The target is a DUF86 domain-containing protein, with this sequence: MKREYKLYIRDIHDSIVKIDEFVAGMNYDKFSKDTKTSDAVVRRLEIIGEASKNVPRDVKLKYKTIPWADMSKMRDKIAHDYFGINLMIVWKVIREELPGLQSGIAEILRQMKEKV

Our starting binder is: PRYFLEAMTPEDQRRYNALLIRLAEGSGARYPYLAPLFAHGGPPLATPEGAKGAARRFVEEHRETSTLSPEEAEAALREISAILDRAAEAFRRQ

The predicted pose of the binder on its target:
């Protein structure tokens, strides 16, 4: 019921934290030229997408401000067709969207009485 | 394994990104850059038709919250389509 999905919520949170660590101190110009870092970020986005697919529907309905469906789709495509990545769009996700997502996921963990 | 969007000229790439950002920023969505239009190498963007469809669907899905006029949105979609067609043609010539 709720026991195993805590790990998926934790995986999402930890992956967002890792992305923030990977890009710390960078601007887009540095990010776009550092293929090792951008590959690591894309890999973490895949983990987020896969974990999102495994979150139960009743949890997704409780936390409707989280874009579960769009997050889930990242896994399906990145895993099968890893080419043609638009790094400017990835950068927009990192800088403009992940902070709000992190706060929303952290709130879920707090309500589950998990360490944030 | 080239992807047709990678065949864009640098000028078209800059304009394509600007148009996508304009649609996202004008949409009123909270997480616009996670939408399929902005997928990171996914199948809606694997063909010109898929990419055009993703852009139009995005505009339609956010019509109620958008700050873009219908005319502004349609003009952006037409320009996106033209860029995608140029990229597809360039890709076929490689």
């Amino acid at each position: 019921m709720k026991r195993e999905y805590k790990l998926y919520i934790r995986d999402i949170h930890d992956s967002i934290v890792k992305i923030d660590e990977f890009v710390a101190g960078m601007n887009y110009d540095k990010f776009s030229k550092d293929t090792k870092t951008s590959d690591a970020v894309v890999r973490r986005l895949e983990i987020i997408g896969e974990a999102s697919k495994n979150v139960p529907r009743d949890v997704k309905l409780k936390y409707k401000t989280i874009p579960w469906a769009d997050m889930s789709k990242m896994r399906d495509k990145i895993a099968h067709d890893y080419f043609g990545i638009n790094l400017m769009i990835v950068w927009k996700v990192i800088r403009e969207e992940l902070p709000g997502l992190q706060s929303g996921i952290a709130e879920i963990l707090r309500q589950m009485k998990e360490k944030v | 394994p080239r992807y047709f969007l990678e065949a864009m000229t640098p000028e078209d790439q800059r304009r394509y990104n600007a148009l996508l950002i304009r649609l996202a920023e004008g949409s009123g969505a909270r997480y616009p850059y996670l939408a399929p239009l902005f997928a990171h190498g996914g199948p809606p963007l694997a063909t010109p038709e898929g990419a055009k469809g993703a852009a139009r669907r995005f505009v339609e899905e956010h019509r109620e919250t958008s700050t873009l006029s219908p005319e502004e949105a349609e003009a952006a979609l037409r320009e996106i389509s033209a860029i995608l067609d140029r990229a597809a043609e360039a890709f076929r010539r490689q």

Every structure and binding outcome here comes from computation, and none from experiment.

We begin with the binder mutation Y31K, which is predicted to bind far more weakly than the start. From its loop, Y31 lies against the target's P67, E97, G100 and L101. With lysine there, the binder cannot be placed reliably, so we can only infer that a flexible, charged chain replaces the broad ring poorly in this setting. The start remains the running best.

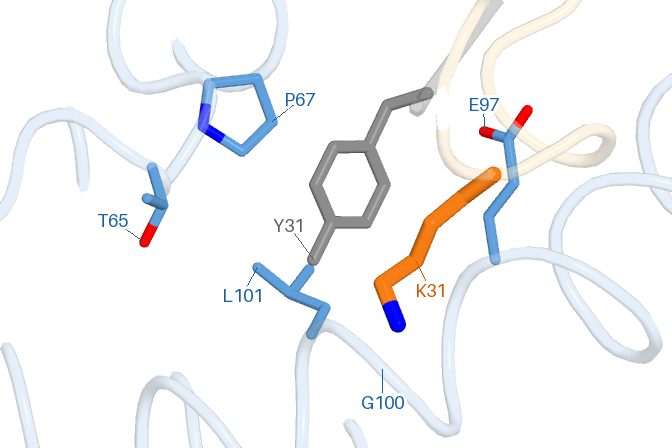
Y31K is overlaid on the earlier pose, with the old side chain gray, the new one orange, and target residues including P67, E97 and L101 blue. Throughout, dashed lines are the polar contacts of just the one model drawn; the description keeps to bonds found in a majority of the models.

Next we pair F38V with H40F in the binder's second helix, and the variant scores above the start. The binder settles into a different position. F38 had touched the target's I89, whereas V38 meets its K73, M74 and K77; binder position 40 moves from the target's I85 to I89. Nonpolar side chains now reach both patches, which may explain the predicted gain, though we cannot credit either mutation alone. Both enter the running best.

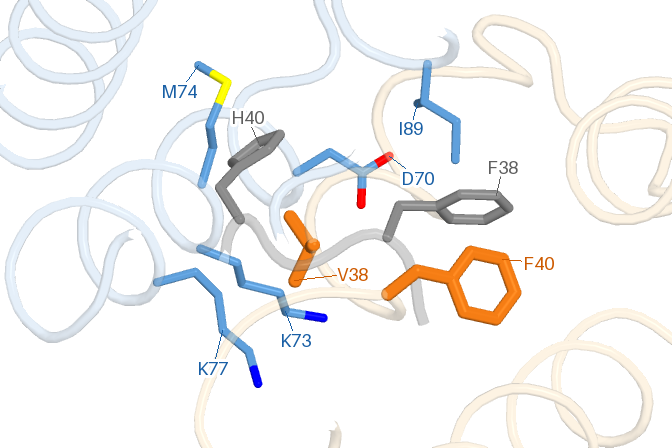
F38V and H40F appear with target D70, K73, M74, K77 and I89, the old binder overlaid on the new pose.

P36G, in the same helix, is computed to be favorable. Proline rested on the target's I89, which glycine only grazes, but the binder's L34 now reaches target M74 and its V38 reaches target D70. Perhaps removing the rigid proline ring lets these neighbors seat better. We carry G36 forward.

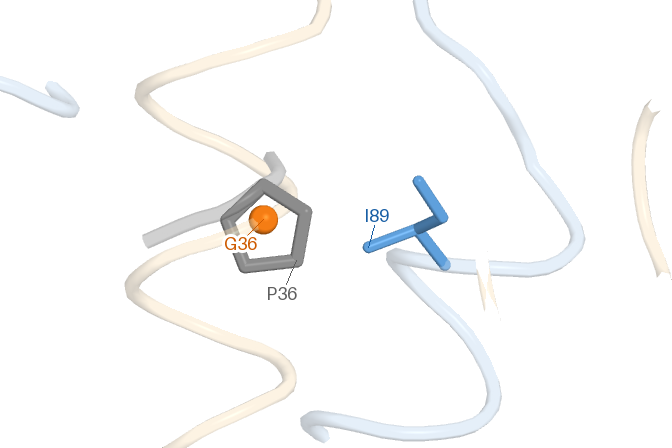
P36G is shown beside the target's I89.

Combining Y31L with L34R brings a large predicted loss. L31 keeps the tyrosine's target partners, P67 and E97, and adds D70. In the second helix, L34 had nestled against the target's P67, D70 and M74; arginine gives up P67 and forms a salt bridge with D70. That pairing may not repay the cost of putting a charge into a partly nonpolar site. We keep neither mutation.

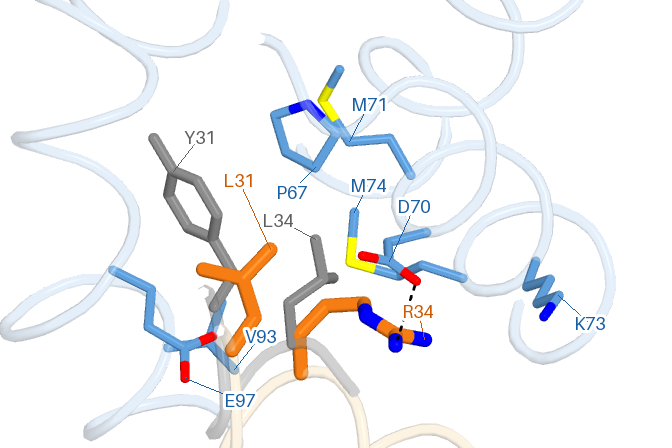
Y31L and L34R are shown with target P67, D70, M74 and E97.

With Y3N and Y33F, predicted binding is essentially unchanged. In the binder's N-terminal loop, N3 still touches target F83 but lacks the tyrosine's hydrogen bond to its backbone. In the second helix, F33 matches Y33, lying against the target's K92, V93, E96 and E97 and bonding to E97 through its backbone. Neither tyrosine hydroxyl looks essential, and the running best stands.

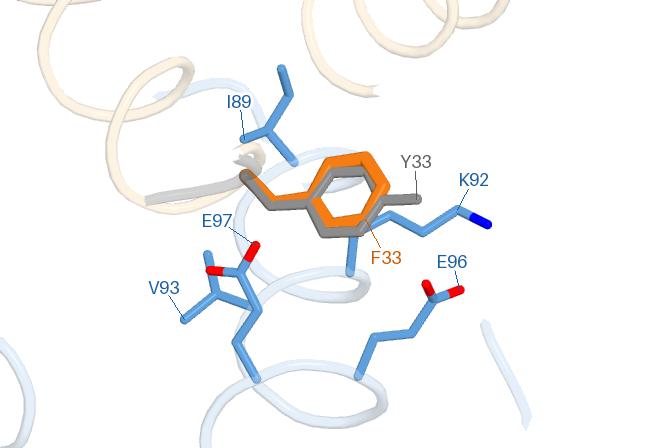
Y33F is shown among target K92, V93, E96 and E97.

Y3I together with Y31L scores about level with the running best. Isoleucine also touches target F83 without the hydrogen bond, while leucine covers the target's P67 and E97 as Y31 did. We adopt neither, but the comparison is useful: Y31L is tolerated here, which points to L34R as the likelier cause of that earlier large loss.

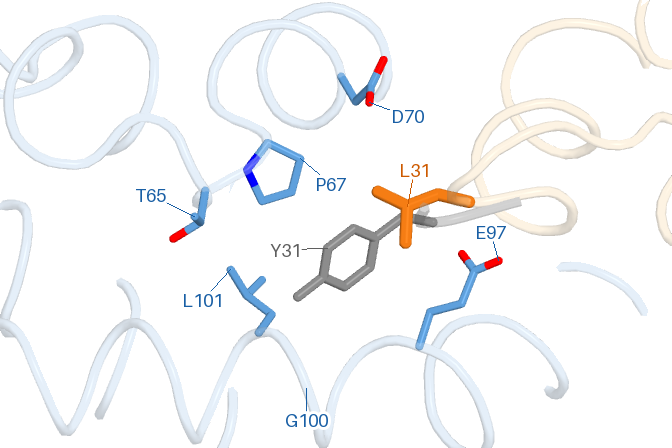
Y31L appears with target P67, D70 and E97.

The variant carrying Y31K and L34Q is predicted to bind more weakly. This time lysine finds a place against the target's P67, D70 and E97. Glutamine gains a hydrogen bond to target E97 and touches V93, but leaves P67 and M74. Polar bonding seems a poor trade for leucine's nonpolar fit, although lysine may share the blame. Both are dropped.

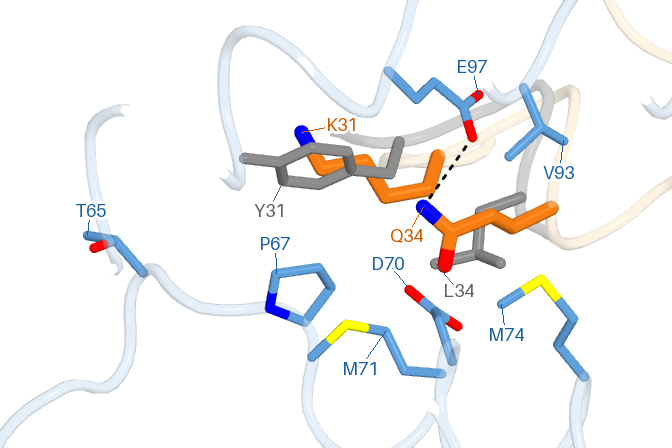
Y31K and L34Q are drawn with target P67, D70, M74, V93 and E97.

Now take Y31F with L34P, which scores far below the running best. F31 preserves the contacts with target P67 and E97. Proline, however, has no amide hydrogen to donate, and the backbone hydrogen bond from position 34 to target E97 disappears. The binder shifts, and its Y33 loses the corresponding bond too. Proline is the likely culprit, and we set the pair aside.

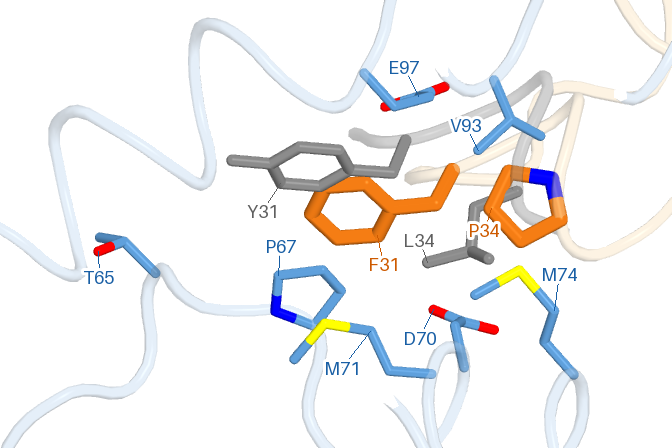
Y31F and L34P are shown near target P67, M74, V93 and E97.

In the binder's first helix, L20W is computed to be unfavorable. Leucine sat against the target's I89, whereas tryptophan leaves it and merely brushes N86. The binder's N17 and F40 pick up contact with target N86, apparently too little to compensate. The bulky ring probably cannot fit where leucine does, so L20 stays.

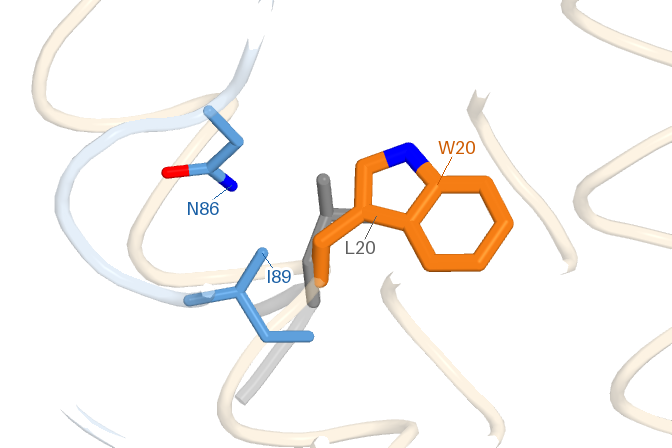
L20W appears beside target N86 and I89.

Y31F paired with G41T yields a predicted gain. F31 retains the target's P67 and E97. In the loop after the second helix, T41 keeps glycine's backbone hydrogen bond to target K77 and adds a side chain that rests on K77 and I85. The binder's G42 also gains a backbone-to-backbone hydrogen bond with target F83. The new contacts cluster around threonine, but neither mutation is tested alone. Both join the running best.

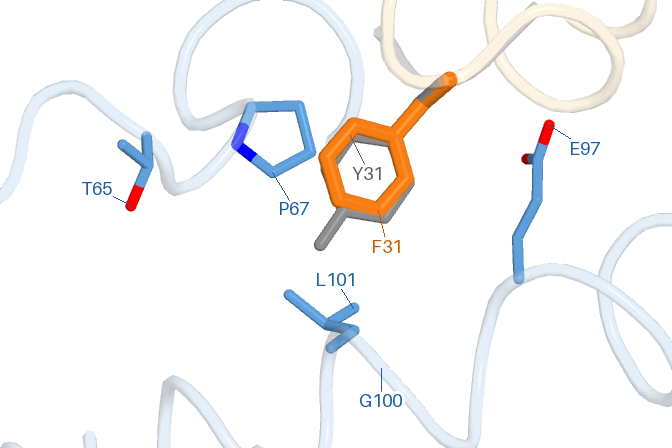
Y31F is drawn with target P67, E97, G100 and L101.

For I21D with L34N, the predicted loss is large. I21, in the first helix, lay across the target's M88, I89 and K92, while L34 covered its P67, D70 and M74. No dependable arrangement emerges for the variant, so we have no new contacts to read. Making both nonpolar side chains polar plausibly undermines both patches. The running best is unchanged.

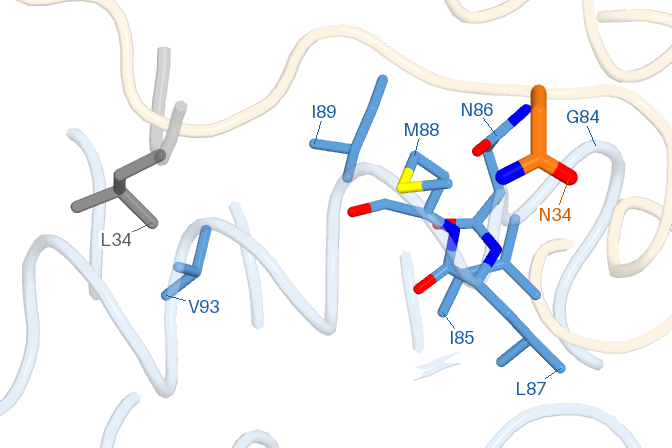
The variant containing L34N is overlaid on the earlier pose, with target I85, N86, M88, I89 and V93 drawn.

I21M plus L37Y scores below the running best. Methionine holds the target's M88 and I89 but loses K92. In the second helix, Y37 meets the same target residues as leucine: M74, I89 and V90. Elsewhere, the binder's Y3 and G42 lose hydrogen bonds to the backbone of target G84 and F83, respectively. The larger ring may nudge the binder out of alignment, though we cannot separate the mutations, and we keep neither.

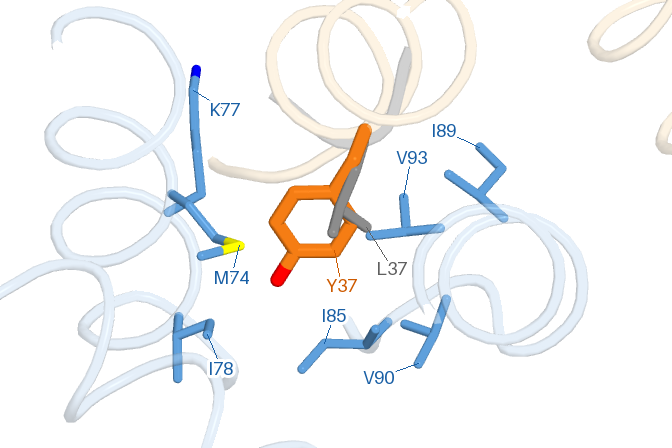
L37Y is shown among target M74, I89, V90 and V93.

With I21Y and G42I, the binder is predicted to bind much more weakly. Y21 retains the target's M88 and K92 but loses I89, and the binder's nearby N17 loses its hydrogen bond to target N86. I42 only skims target D81, and glycine's backbone bond with target F83 is gone. A branched residue may resist the loop shape that glycine allows, while tyrosine may be too bulky at 21. Both are discarded.

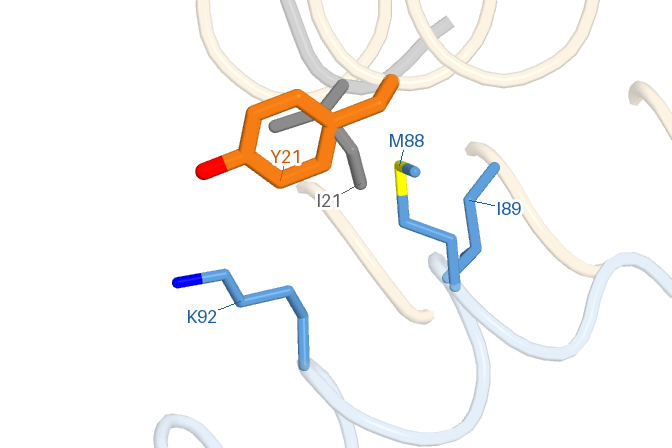
I21Y appears with target M88, I89 and K92.

Y33H on its own makes little predicted difference. The smaller ring loses target E96 but keeps K92, V93 and E97, along with the backbone hydrogen bond to E97. The binder's E25 gains a salt bridge to target K92 while approaching the like-charged E96, effects that may cancel. We stay with Y33.

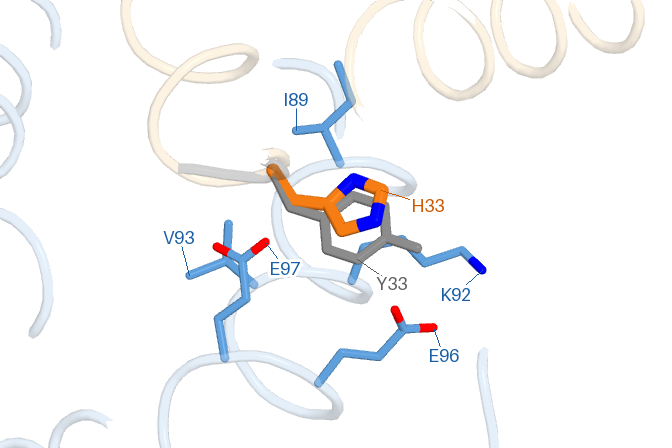
Y33H is drawn beside target K92, V93, E96 and E97.

F40L is computed to be roughly neutral. Phenylalanine leaned on the target's I89, whereas leucine makes only glancing contact with its G84 and I89, and the binder's A46 loses target F83. The contacts do not explain why this costs so little. F40 remains in the running best.

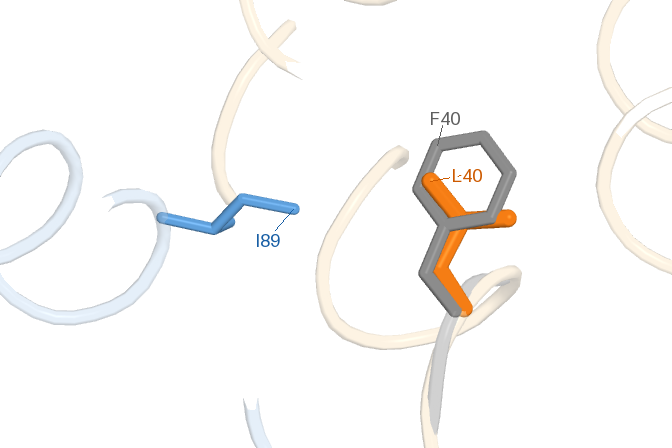
F40L is shown next to target I89.

Putting L37Y and V38F side by side is computed to be strongly unfavorable. Y37 trades the target's I89 for its L45 while keeping M74 and V90. V38 had touched the target's D70, K73 and M74 and made a backbone hydrogen bond to K77; F38 retains only K73. Adjacent aromatic rings probably crowd this stretch of helix, so we keep L37 and V38.

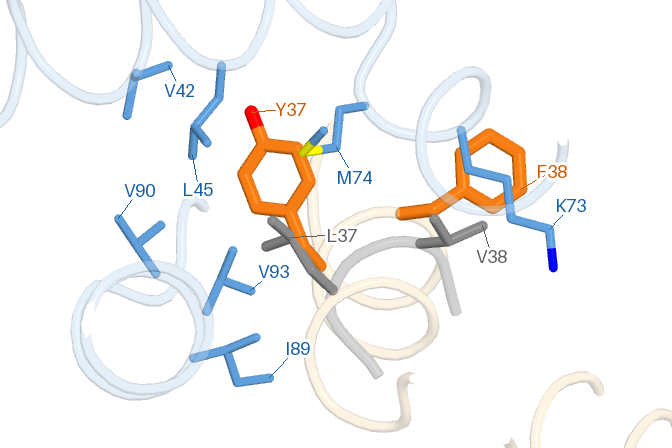
L37Y and V38F appear with target L45, K73, M74, I89 and V90.

L34N combined with F40I gives a predicted loss. Asparagine keeps the target's D70 and M74 and adds a hydrogen bond to the D70 backbone, but lets go of P67. I40 scarcely reaches target G84 and I89. Since similarly light contact was tolerated in F40L, suspicion falls on the polar residue at 34. Neither mutation is retained.

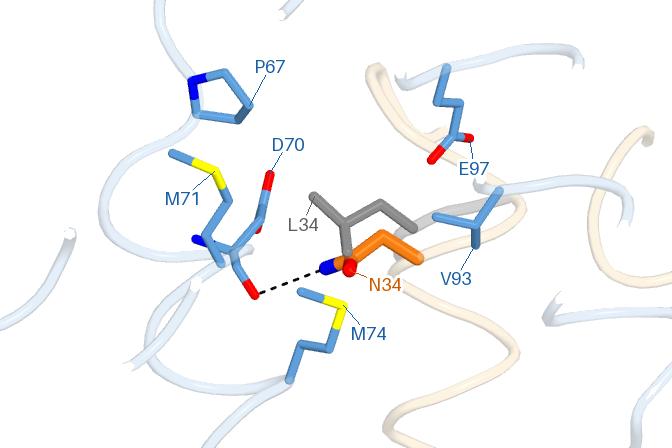
L34N is shown with target P67, D70, M74 and E97.

Y3M with G36F scores about the same as the running best. Methionine lacks the tyrosine's hydrogen bond to the backbone of target G84 and only brushes F83 and G84. F36 makes fuller contact with target I89 than glycine did, but the binder's I21 loses that residue and its V38 loses the backbone bond to target K77. Gains and losses may offset each other, and the running best holds.

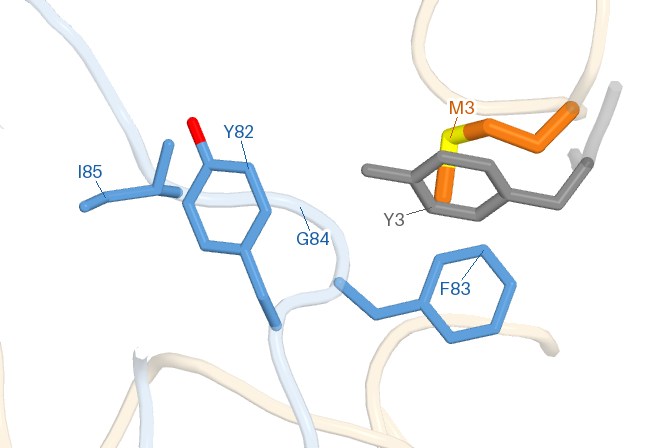
Y3M is drawn with target Y82, F83, G84 and I85.

The overall best design therefore carries Y31F, P36G, F38V, H40F and G41T. It is predicted to bind far more tightly than the start, with a confidently modelled interface. Its sequence is: PRYFLEAMTPEDQRRYNALLIRLAEGSGARFPYLAGLVAFTGPPLATPEGAKGAARRFVEEHRETSTLSPEEAEAALREISAILDRAAEAFRRQ

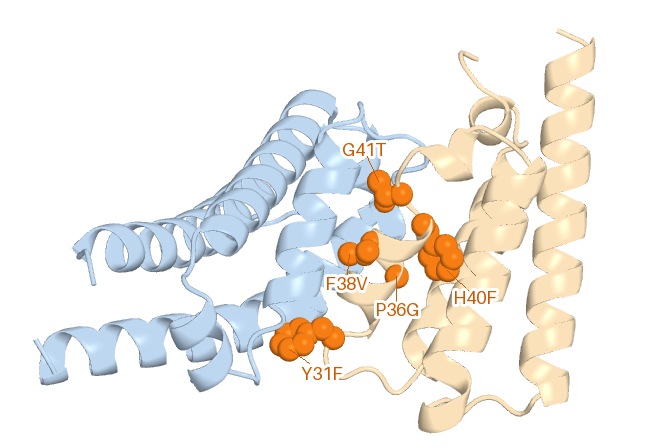
The whole final complex shows the target in pale blue and the binder in pale orange, with side chains that differ from the start as orange spheres.

So what does this target want from a binder? The predictions favor nonpolar side chains of moderate size at the heart of the interface. In the first helix, that means L20 against the target's I89 and I21 against its M88, I89 and K92. In the second, it means L34 on the target's P67, D70 and M74, L37 on its M74, I89 and V90, and a compact V38 beside its K73. They also favor intact backbone hydrogen bonds, from binder positions 33 and 34 to target E97, from 38 and 41 to target K77, and from G42 to target F83. Threonine suits position 41, at least alongside F31, and glycine is preferred to proline at 36.

There is more freedom at binder positions 3 and 40, position 33 accepts each ring tried, and position 31 accommodates tyrosine, phenylalanine or leucine. The predictions argue against lysine at 31 and tryptophan at 20. On the evidence of paired mutations, they also discourage polar residues or proline at 34, aspartate or tyrosine at 21, aromatic bulk at 37 and 38, and isoleucine at 42. At position 34 especially, they favor keeping leucine's nonpolar fit over adding a hydrogen bond or salt bridge.